# How a nanobody reads the Tyr19–Leu39 face of a CdiI immunity protein

Target, the CdiI immunity protein domain-containing protein from Yersinia intermedia (possibly one domain of it): MNKELKLFDDVLYISNAEYIYNVLHSIQKDDRLSDVIDLLDEDLLQIKYLNGSIVDVGWYPSFDESGYFKVMSIRHDDWENPIYSSTLGFSLNQLLEEIKMAISKI

Starting binder, a 115-residue nanobody (VHH): QVQLQESGGGLVQPGGSLRLSCAASGSTVTNYHMGWYRQPPGKQREWVATIFKNGGIRYADSVKGRFAISRDNAKNTVYLQMNDLKPEDTAVYYCNALNPYRNSWGQGTQVTVSS

Computed backbone of the complex, before any changes:
Amino acid sequence: MNKELKLFDDVLYISNAEYIYNVLHSIQKDDRLSDVIDLLDEDLLQIKYLNGSIVDVGWYPSFDESGYFKVMSIRHDDWENPIYSSTLGFSLNQLLEEIKMAISKI
Amino acid sequence: QVQLQESGGGLVQPGGSLRLSCAASGSTVTNYHMGWYRQPPGKQREWVATIFKNGGIRYADSVKGRFAISRDNAKNTVYLQMNDLKPEDTAVYYCNALNPYRNSWGQGTQVTVSS
């Protein structure tokens, strides 16, 4: 069963997702960091798969313009050893590509 | 488990106003990011506005300056004030409650903007 994930101007269809938590839907491609910094905490996107895998996106440190996105793919609740991990500054185009990459590793 | 019921839709002329209500039960609206979405005839559901748990508010560009989302914690209700309505605003409007554990939807209320 496919679930919809809306990111900026794109819609992705995620197979085998049990639950999607998505704050990023409210961010648009032309938003600047200063426009959205009050939304950027450690819990921005979480895709929980039926097999227990997770794709996770957060901003670190929370609400800090010097922070960064962290994108991870996690198996078996093993947050210390992600099967994919990437960090990036505030670039929504790059974030979209990193989310697609993290999904592909599940 | 939060349950959502929208009301306040109807038929209105271009330039008119409506206020939609989303009454929540089973849980408190402040535990969720609360949103309004709409589905125009023959189109996919689209985001309209969100009031986040922390009180922050964001709008889709198509409604900025015309629509206002608000939250009344005492009544456990979220509102969408819609002003300067246009035929393009015709849609079924849905209330949404989102947190890391639940994504809940109301049944929707029809808004029709026609002369």

Numbering is sequential along each chain, so the nanobody positions don't follow an antibody scheme. Everything here, structures and binding effects alike, is computed from models, and none of it has been tested at the bench.

## The site and the starting contacts

CdiI proteins protect bacteria from the toxins of contact-dependent growth inhibition systems. The patch that matters here combines a strand (Tyr19 to Asn22), the loop after it (Val23, His25 to Gln28, Asp31) and a helix carrying Asp35, Val36, Asp38 and Leu39. It offers aromatic rings, a greasy spot at Leu39 and several acids.

In the starting model, the nanobody's CDR3 lies along the strand. Leu98 and Pro100 pack against the target's Tyr21, Asn103 packs against Tyr19, and the backbones of Asn99 and Arg102 each hydrogen-bond to Tyr19. His33 in CDR1 stacks up contacts with Tyr21 too, including a hydrogen bond. CDR2 covers the loop and helix: Phe52 sits on Val23 and Leu39, while Arg58 forms a salt bridge with Asp31, hydrogen-bonds to the backbone of Ser26 and packs on Leu39. From the framework, Tyr37 hydrogen-bonds to His25, Trp47 packs on His25 and Ser26, and Asp61 sits near the target's Asp30, a like charge.

Each step below is compared with the parent sequence, meaning the best-ranked design at that moment.

## CDR2 on the helix, CDR3 on the strand

With G56V, the binder likely ranks far above the parent sequence. Gly56, in CDR2, has no side chain and makes no steady contact with the target. Val56 packs on the target's Asp38 and Leu39, and a plausible reason for the gain is the new nonpolar surface against Leu39. Other contacts shift as well: Thr50 picks up a hydrogen bond to His25, and Phe52 and Arg58 now pack on Ser26, while Tyr37 loses its hydrogen bond to His25. G56V is carried forward.

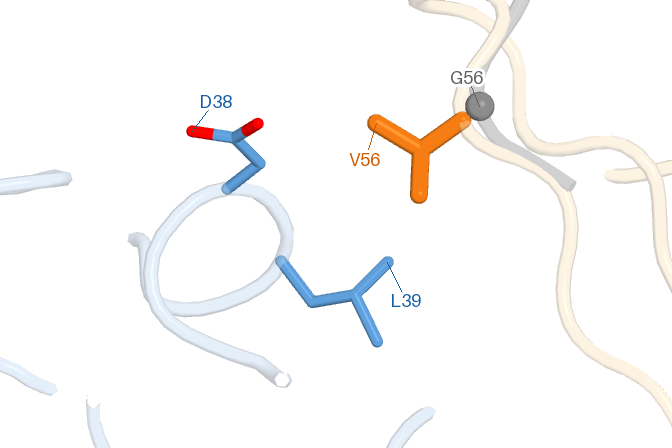
Close-up of G56V, with the old side chain in gray, the new one in orange and the target's Asp38 and Leu39 in blue. In every panel, a dashed line is a polar contact in that particular model; the text goes by what most predictions agree on, which may be fewer bonds.

Incorporating P100S is predicted to reduce affinity severely. Pro100, in CDR3, packs on the target's Tyr21, and its backbone hydrogen-bonds to Lys48. The serine variant can't be placed on the target with any confidence, so there is no reliable set of new contacts to compare. Serine is smaller and polar, so it probably makes a poorer partner for the Tyr21 ring. The parent sequence keeps Pro100.

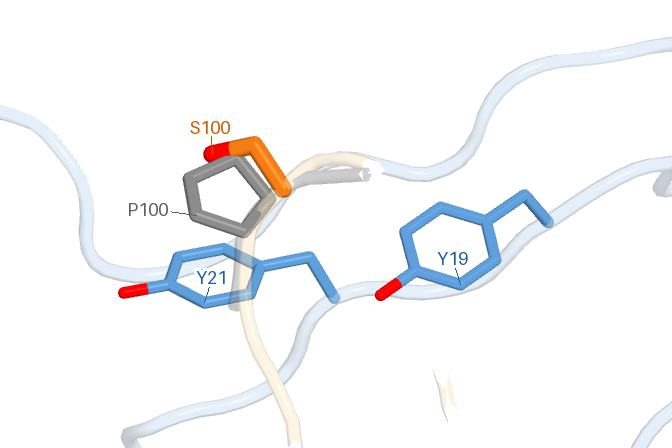
Close-up of P100S, laid onto the earlier design's pose, with the target's Tyr19 and Tyr21.

Quick pass on F52I: it seems to hurt binding, and the predicted loss is large. Phe52, in CDR2, spans the target's Val23, Ser26 and Leu39. Ile52 holds on to Leu39 only. The model finds some compensation nearby, with Tyr37 hydrogen-bonding to His25, Trp47 packing on Gln28 and the backbone of Asp61 hydrogen-bonding to Gln28, but the prediction still falls. Isoleucine is smaller and lacks an aromatic ring, which likely leaves too much of the loop uncovered. Phe52 stays.

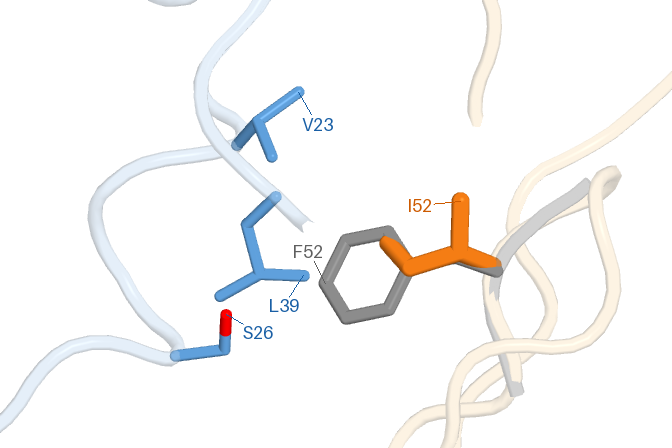
Close-up of F52I, with the target's Val23, Ser26 and Leu39.

What N103E produces, where the target is concerned, is tighter predicted binding, a clear gain though not a huge one. Asn103 sits late in CDR3 and packs on the target's Tyr19. Glu103 only grazes that ring, so on local contact alone the mutation looks like a step backward. The listed contacts don't explain the improvement. Glu103 joins Val56 in the parent sequence.

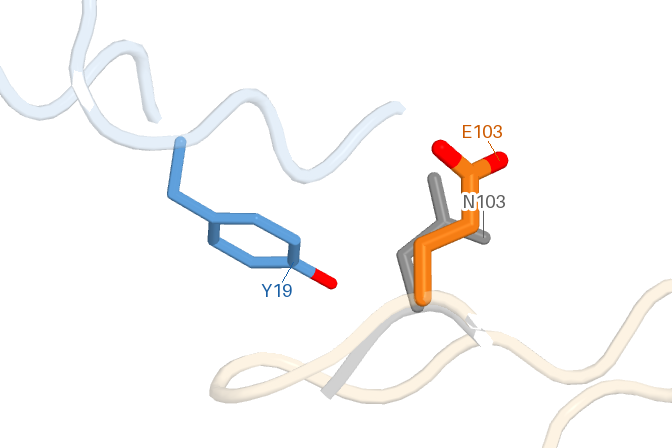
Close-up of N103E, with the target's Tyr19.

## Thr50 and the CDR3 residues near Tyr19

The predicted effect of T50S on binding is neutral. Thr50, in CDR2, hydrogen-bonds to the target's His25, and Ser50 does the same. Both side chains carry a hydroxyl, which is probably the part that counts here; the methyl group that serine lacks seems to matter little. The parent sequence is unchanged.

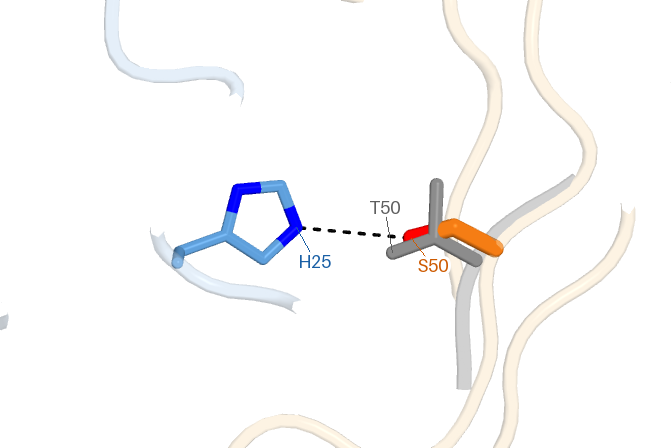
Close-up of T50S, with the target's His25.

With Y101V, the binder may well bind the target just as before, as far as the model can tell. Tyr101, in CDR3, makes only slight contact with the target's Tyr19, and Val101 makes the same slight contact. Asn54 gains a hydrogen bond to the backbone of Asp38 without any visible benefit to the prediction. A side chain that touches so little probably has little to lose. Tyr101 remains.

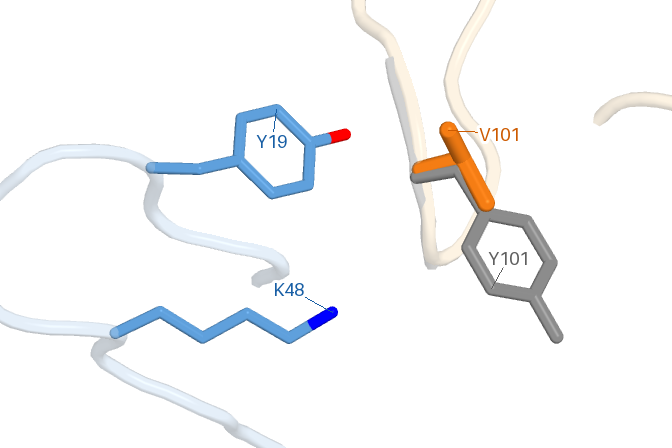
Close-up of Y101V, with the target's Tyr19 and Lys48.

With E103L, the binder likely ranks far below the parent sequence. This revisits the position just changed from asparagine. Leu103 brushes the target's Tyr19 exactly as lightly as Glu103 does, so contact with that ring can't account for the drop. What differs is character: a charged side chain becomes a greasy one. The inference is that this spot favors a polar or charged group, although the model shows no specific partner for it. Glu103 stays.

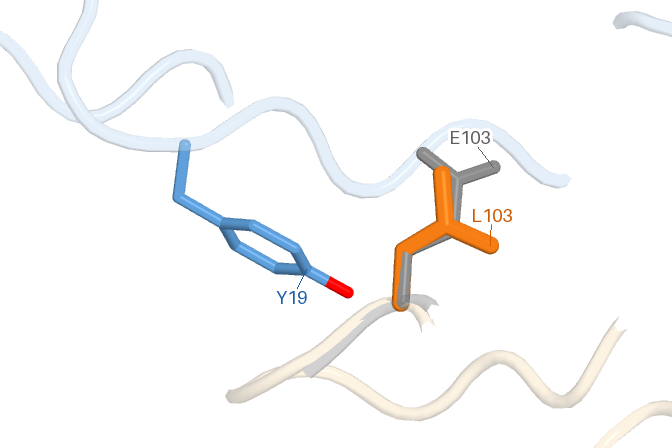
Close-up of E103L, with the target's Tyr19.

Incorporating L98I is not expected to alter affinity. Leu98, in CDR3, packs on the target's Tyr21, and so does Ile98. The two are nonpolar and equal in size, which probably explains the tie. The surroundings do move: Asn54 hydrogen-bonds to the backbone of Asp38, Glu103 packs on Tyr19, and Asp61 is no longer close to Asp30. Against that, Thr50 loses its hydrogen bond to His25 and Phe52 its packing there. Leu98 is kept.

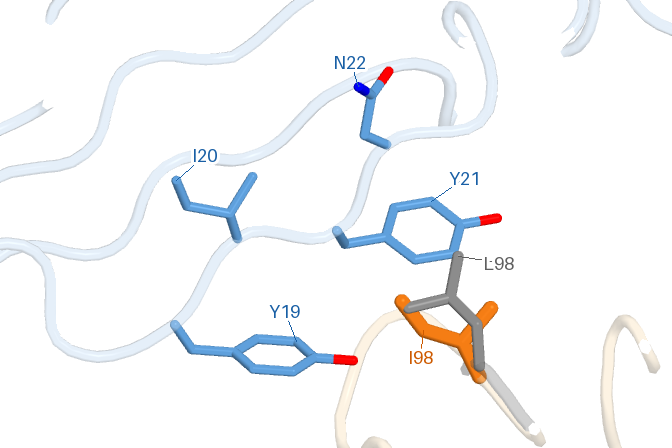
Close-up of L98I, with the target's Tyr19, Ile20, Tyr21 and Asn22.

Quick pass on Y101Q: it seems binding-neutral in the prediction. Gln101 is polar where valine was greasy, yet it lands in the same place, with a faint touch on the target's Tyr19. Asn54 again reaches the backbone of Asp38, and again the ranking barely moves. The likely reading is that this position sits at the edge of the contact and isn't choosy. Tyr101 remains in the parent sequence.

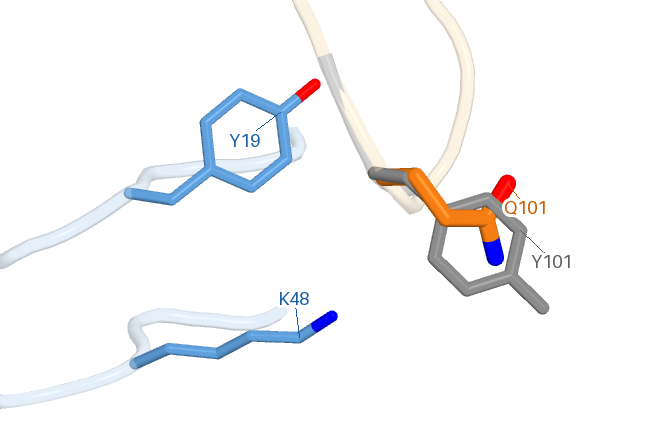
Close-up of Y101Q, with the target's Tyr19 and Lys48.

## CDR2 over the loop and helix

What F52W produces, where the target is concerned, is much weaker predicted binding. In the current parent sequence, Phe52 packs on the target's Val23, His25, Ser26 and Leu39. Trp52 keeps three of these and loses His25. Nearby, Tyr37 gains a hydrogen bond to His25, and Arg58 gains one to the backbone of Asp35 but stops packing on Ser26. Those changes look too modest for so large a drop. Tryptophan's extra bulk may simply suit this spot badly, but that is a guess. Phe52 stays.

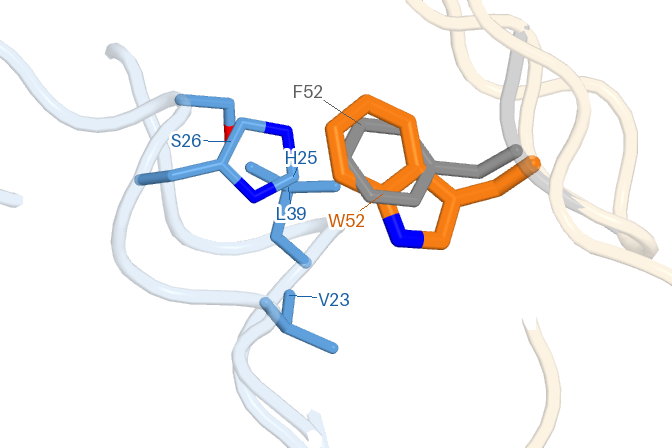
Close-up of F52W, with the target's Val23, His25, Ser26 and Leu39.

The predicted effect of V56T on binding is neutral. Val56 packs on the target's Asp38 and Leu39; Thr56 keeps Leu39 and lets go of Asp38. Phe52 loses its packing on His25, while Asn54 gains a hydrogen bond to the backbone of Asp38. Threonine is close to valine in size and still has a methyl group, which is probably enough to hold the Leu39 contact. Val56 is retained.

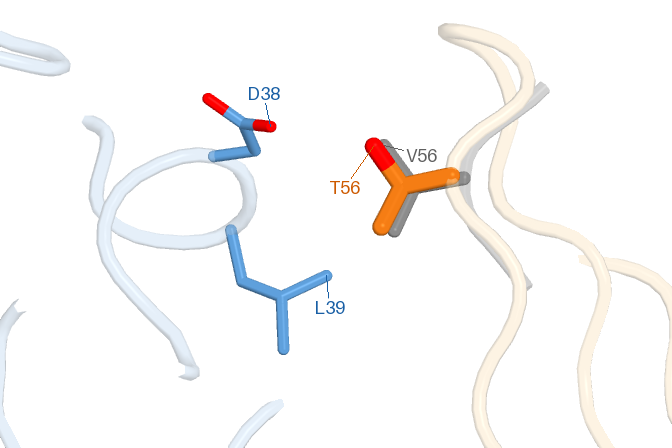
Close-up of V56T, with the target's Asp38 and Leu39.

With R58N, the binder may well bind the target far less avidly. Arg58 is the busiest residue in CDR2: it has a salt bridge with the target's Asp31, a hydrogen bond to the backbone of Ser26, and packing on Ser26 and Leu39. The asparagine variant has no trustworthy placement on the target, so its contacts can't be read. Asparagine is shorter and uncharged, so it can't rebuild the salt bridge, and that is a likely part of the loss. Arg58 stays.

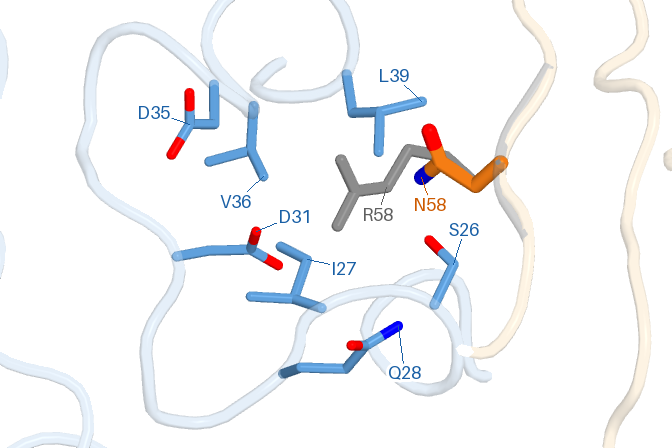
Close-up of R58N, laid onto the earlier design's pose, with the target's Ser26, Ile27, Gln28, Asp31, Asp35, Val36 and Leu39.

## CDR3 beside Tyr19 and Tyr21

With N99L, the binder likely ranks far below the parent sequence. The hydrogen bond from residue 99 to the target's Tyr19 comes from the nanobody's backbone, and it survives the mutation. Around it, Pro100 loses its backbone hydrogen bond to Lys48 and packs on Asp43, Phe52 loses His25, Glu103 packs on Tyr19, Asn54 reaches the backbone of Asp38, and Asp61 moves out of range of Asp30. This mixed picture doesn't settle the cause. Trading a polar side chain for a greasy one may be unfavorable here. Asn99 is kept.

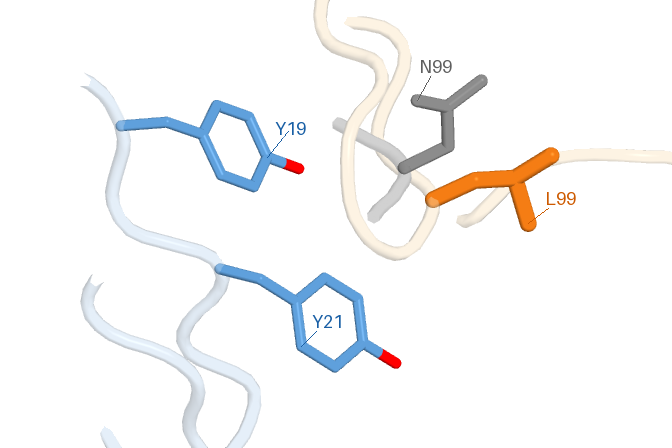
Close-up of N99L, with the target's Tyr19 and Tyr21.

Incorporating Y101R is not predicted to alter affinity. Arg101 brings a positive charge and a long side chain, and still does no more than skim the target's Tyr19. No other contact changes. With so little contact before or after, a flat result is unsurprising. The parent sequence carries on with Tyr101.

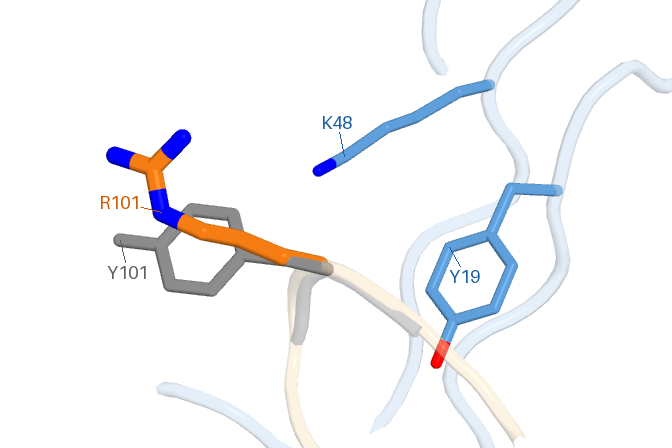
Close-up of Y101R, with the target's Tyr19 and Lys48.

## CDR2 from Val23 to Gln28

Quick pass on F52Y: it seems to help binding, a clear predicted gain. Tyr52 keeps all of Phe52's packing, on the target's Val23, His25, Ser26 and Leu39, and adds hydrogen bonds to Ser26 and to the backbone of Val23. Tyrosine is essentially phenylalanine plus a hydroxyl, so the likely benefit is polar contact gained at no cost in aromatic coverage. Asn54 also hydrogen-bonds to the backbone of Asp38, and Asp61 is no longer near Asp30. Tyr52 enters the parent sequence alongside Val56 and Glu103.

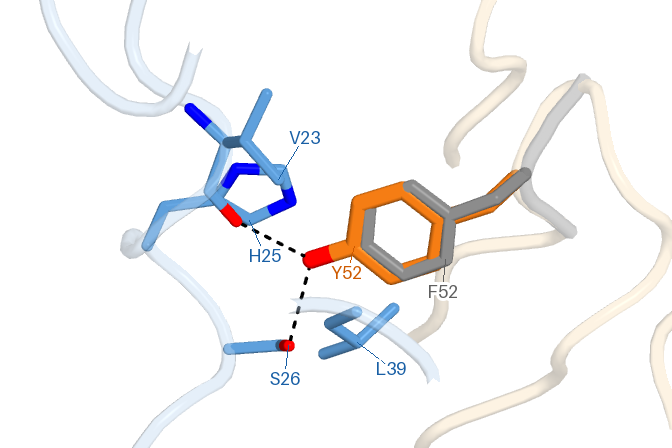
Close-up of F52Y, with the target's Val23, His25, Ser26 and Leu39.

What R58Y produces, where the target is concerned, is weaker predicted binding. Tyr58 still packs on the target's Ser26 and Leu39 and finds a hydrogen bond to the backbone of Asp35. It gives up the salt bridge with Asp31 and the hydrogen bond to the backbone of Ser26, and Val56 loses its packing on Asp38 and Leu39. Tyrosine has no positive charge to offer Asp31, which probably explains at least some of the loss. Arg58 stays.

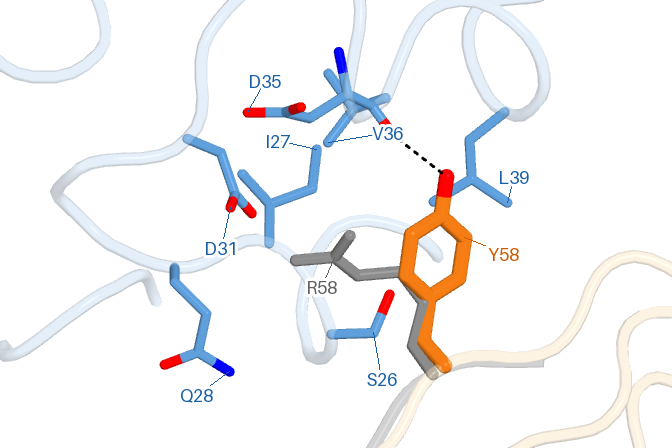
Close-up of R58Y, with the target's Ser26, Ile27, Gln28, Asp31, Asp35, Val36 and Leu39.

The predicted effect of Y59N on binding is neutral. Tyr59, at the end of CDR2, has only a marginal contact with the target's Gln28, and Asn59 has the same. Losing an aromatic ring probably costs little where the ring wasn't doing much at the interface. Tyr59 is retained.

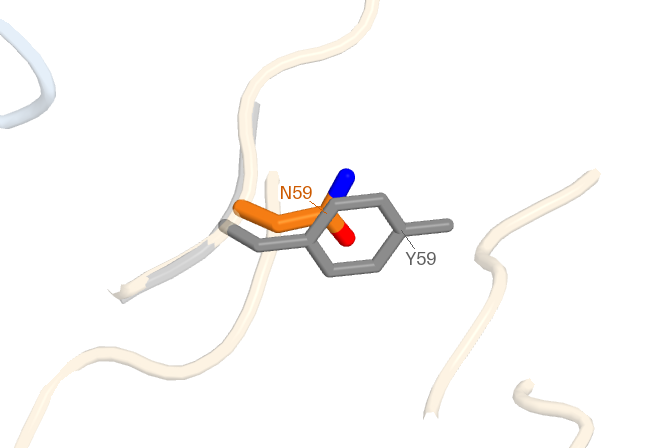
Close-up of Y59N, where no target residue is close enough to be drawn.

## The final design

The best-ranked design is the starting nanobody with G56V/F52Y/N103E, predicted to bind far better than the original.

Final binder: QVQLQESGGGLVQPGGSLRLSCAASGSTVTNYHMGWYRQPPGKQREWVATIYKNGVIRYADSVKGRFAISRDNAKNTVYLQMNDLKPEDTAVYYCNALNPYRESWGQGTQVTVSS

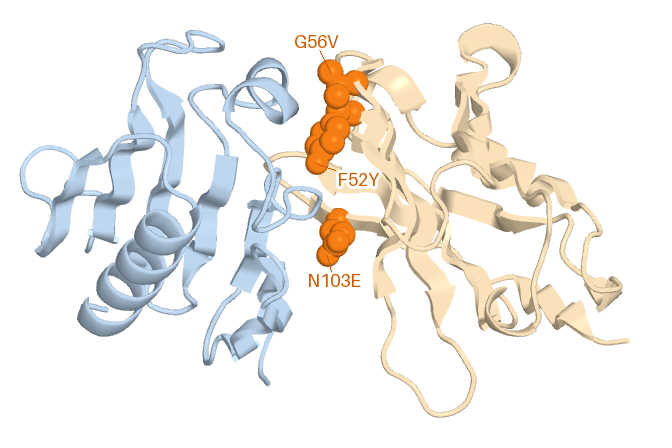
The whole final complex, with the target in pale blue, the binder in pale orange and the side chains that differ from the start as orange spheres.

## What this target wants from a binder

The predictions favor a CDR2 that covers the Val23–Ser26 loop and Leu39 together. At position 52 they want an aromatic ring of the right size with a hydroxyl on it: Tyr ranks above Phe, while Ile and Trp both fall far behind. At 56 they favor a small side chain with some nonpolar surface for Leu39. Val and Thr come out level, and the original Gly, with nothing to offer, trails well behind Val.

Position 58 calls for Arg. The target's Asp31 invites a positive charge, and neither Asn nor Tyr can supply one; Tyr keeps some packing and still loses ground. At 50, a hydroxyl facing His25 is worth keeping, and Thr or Ser will do.

In CDR3, the models favor a nonpolar residue at 98, Leu or Ile, against Tyr21, and Pro rather than Ser at 100. Keep Asn at 99 rather than Leu, even though the backbone hydrogen bond to Tyr19 survives that change. At 103, Glu ranks above Asn and Leu ranks far below Glu, so avoid a greasy side chain there, with the caution that no contact explains the preference.

Positions 101 and 59 barely meet the target. Val, Gln and Arg all match Tyr at 101, and Asn matches Tyr at 59, so these are places to adjust other properties rather than to look for affinity. One last caution concerns Asn54: its hydrogen bond to the backbone of Asp38 appears in neutral, losing and winning variants alike, so seeing it form is not, by itself, a sign of a better binder.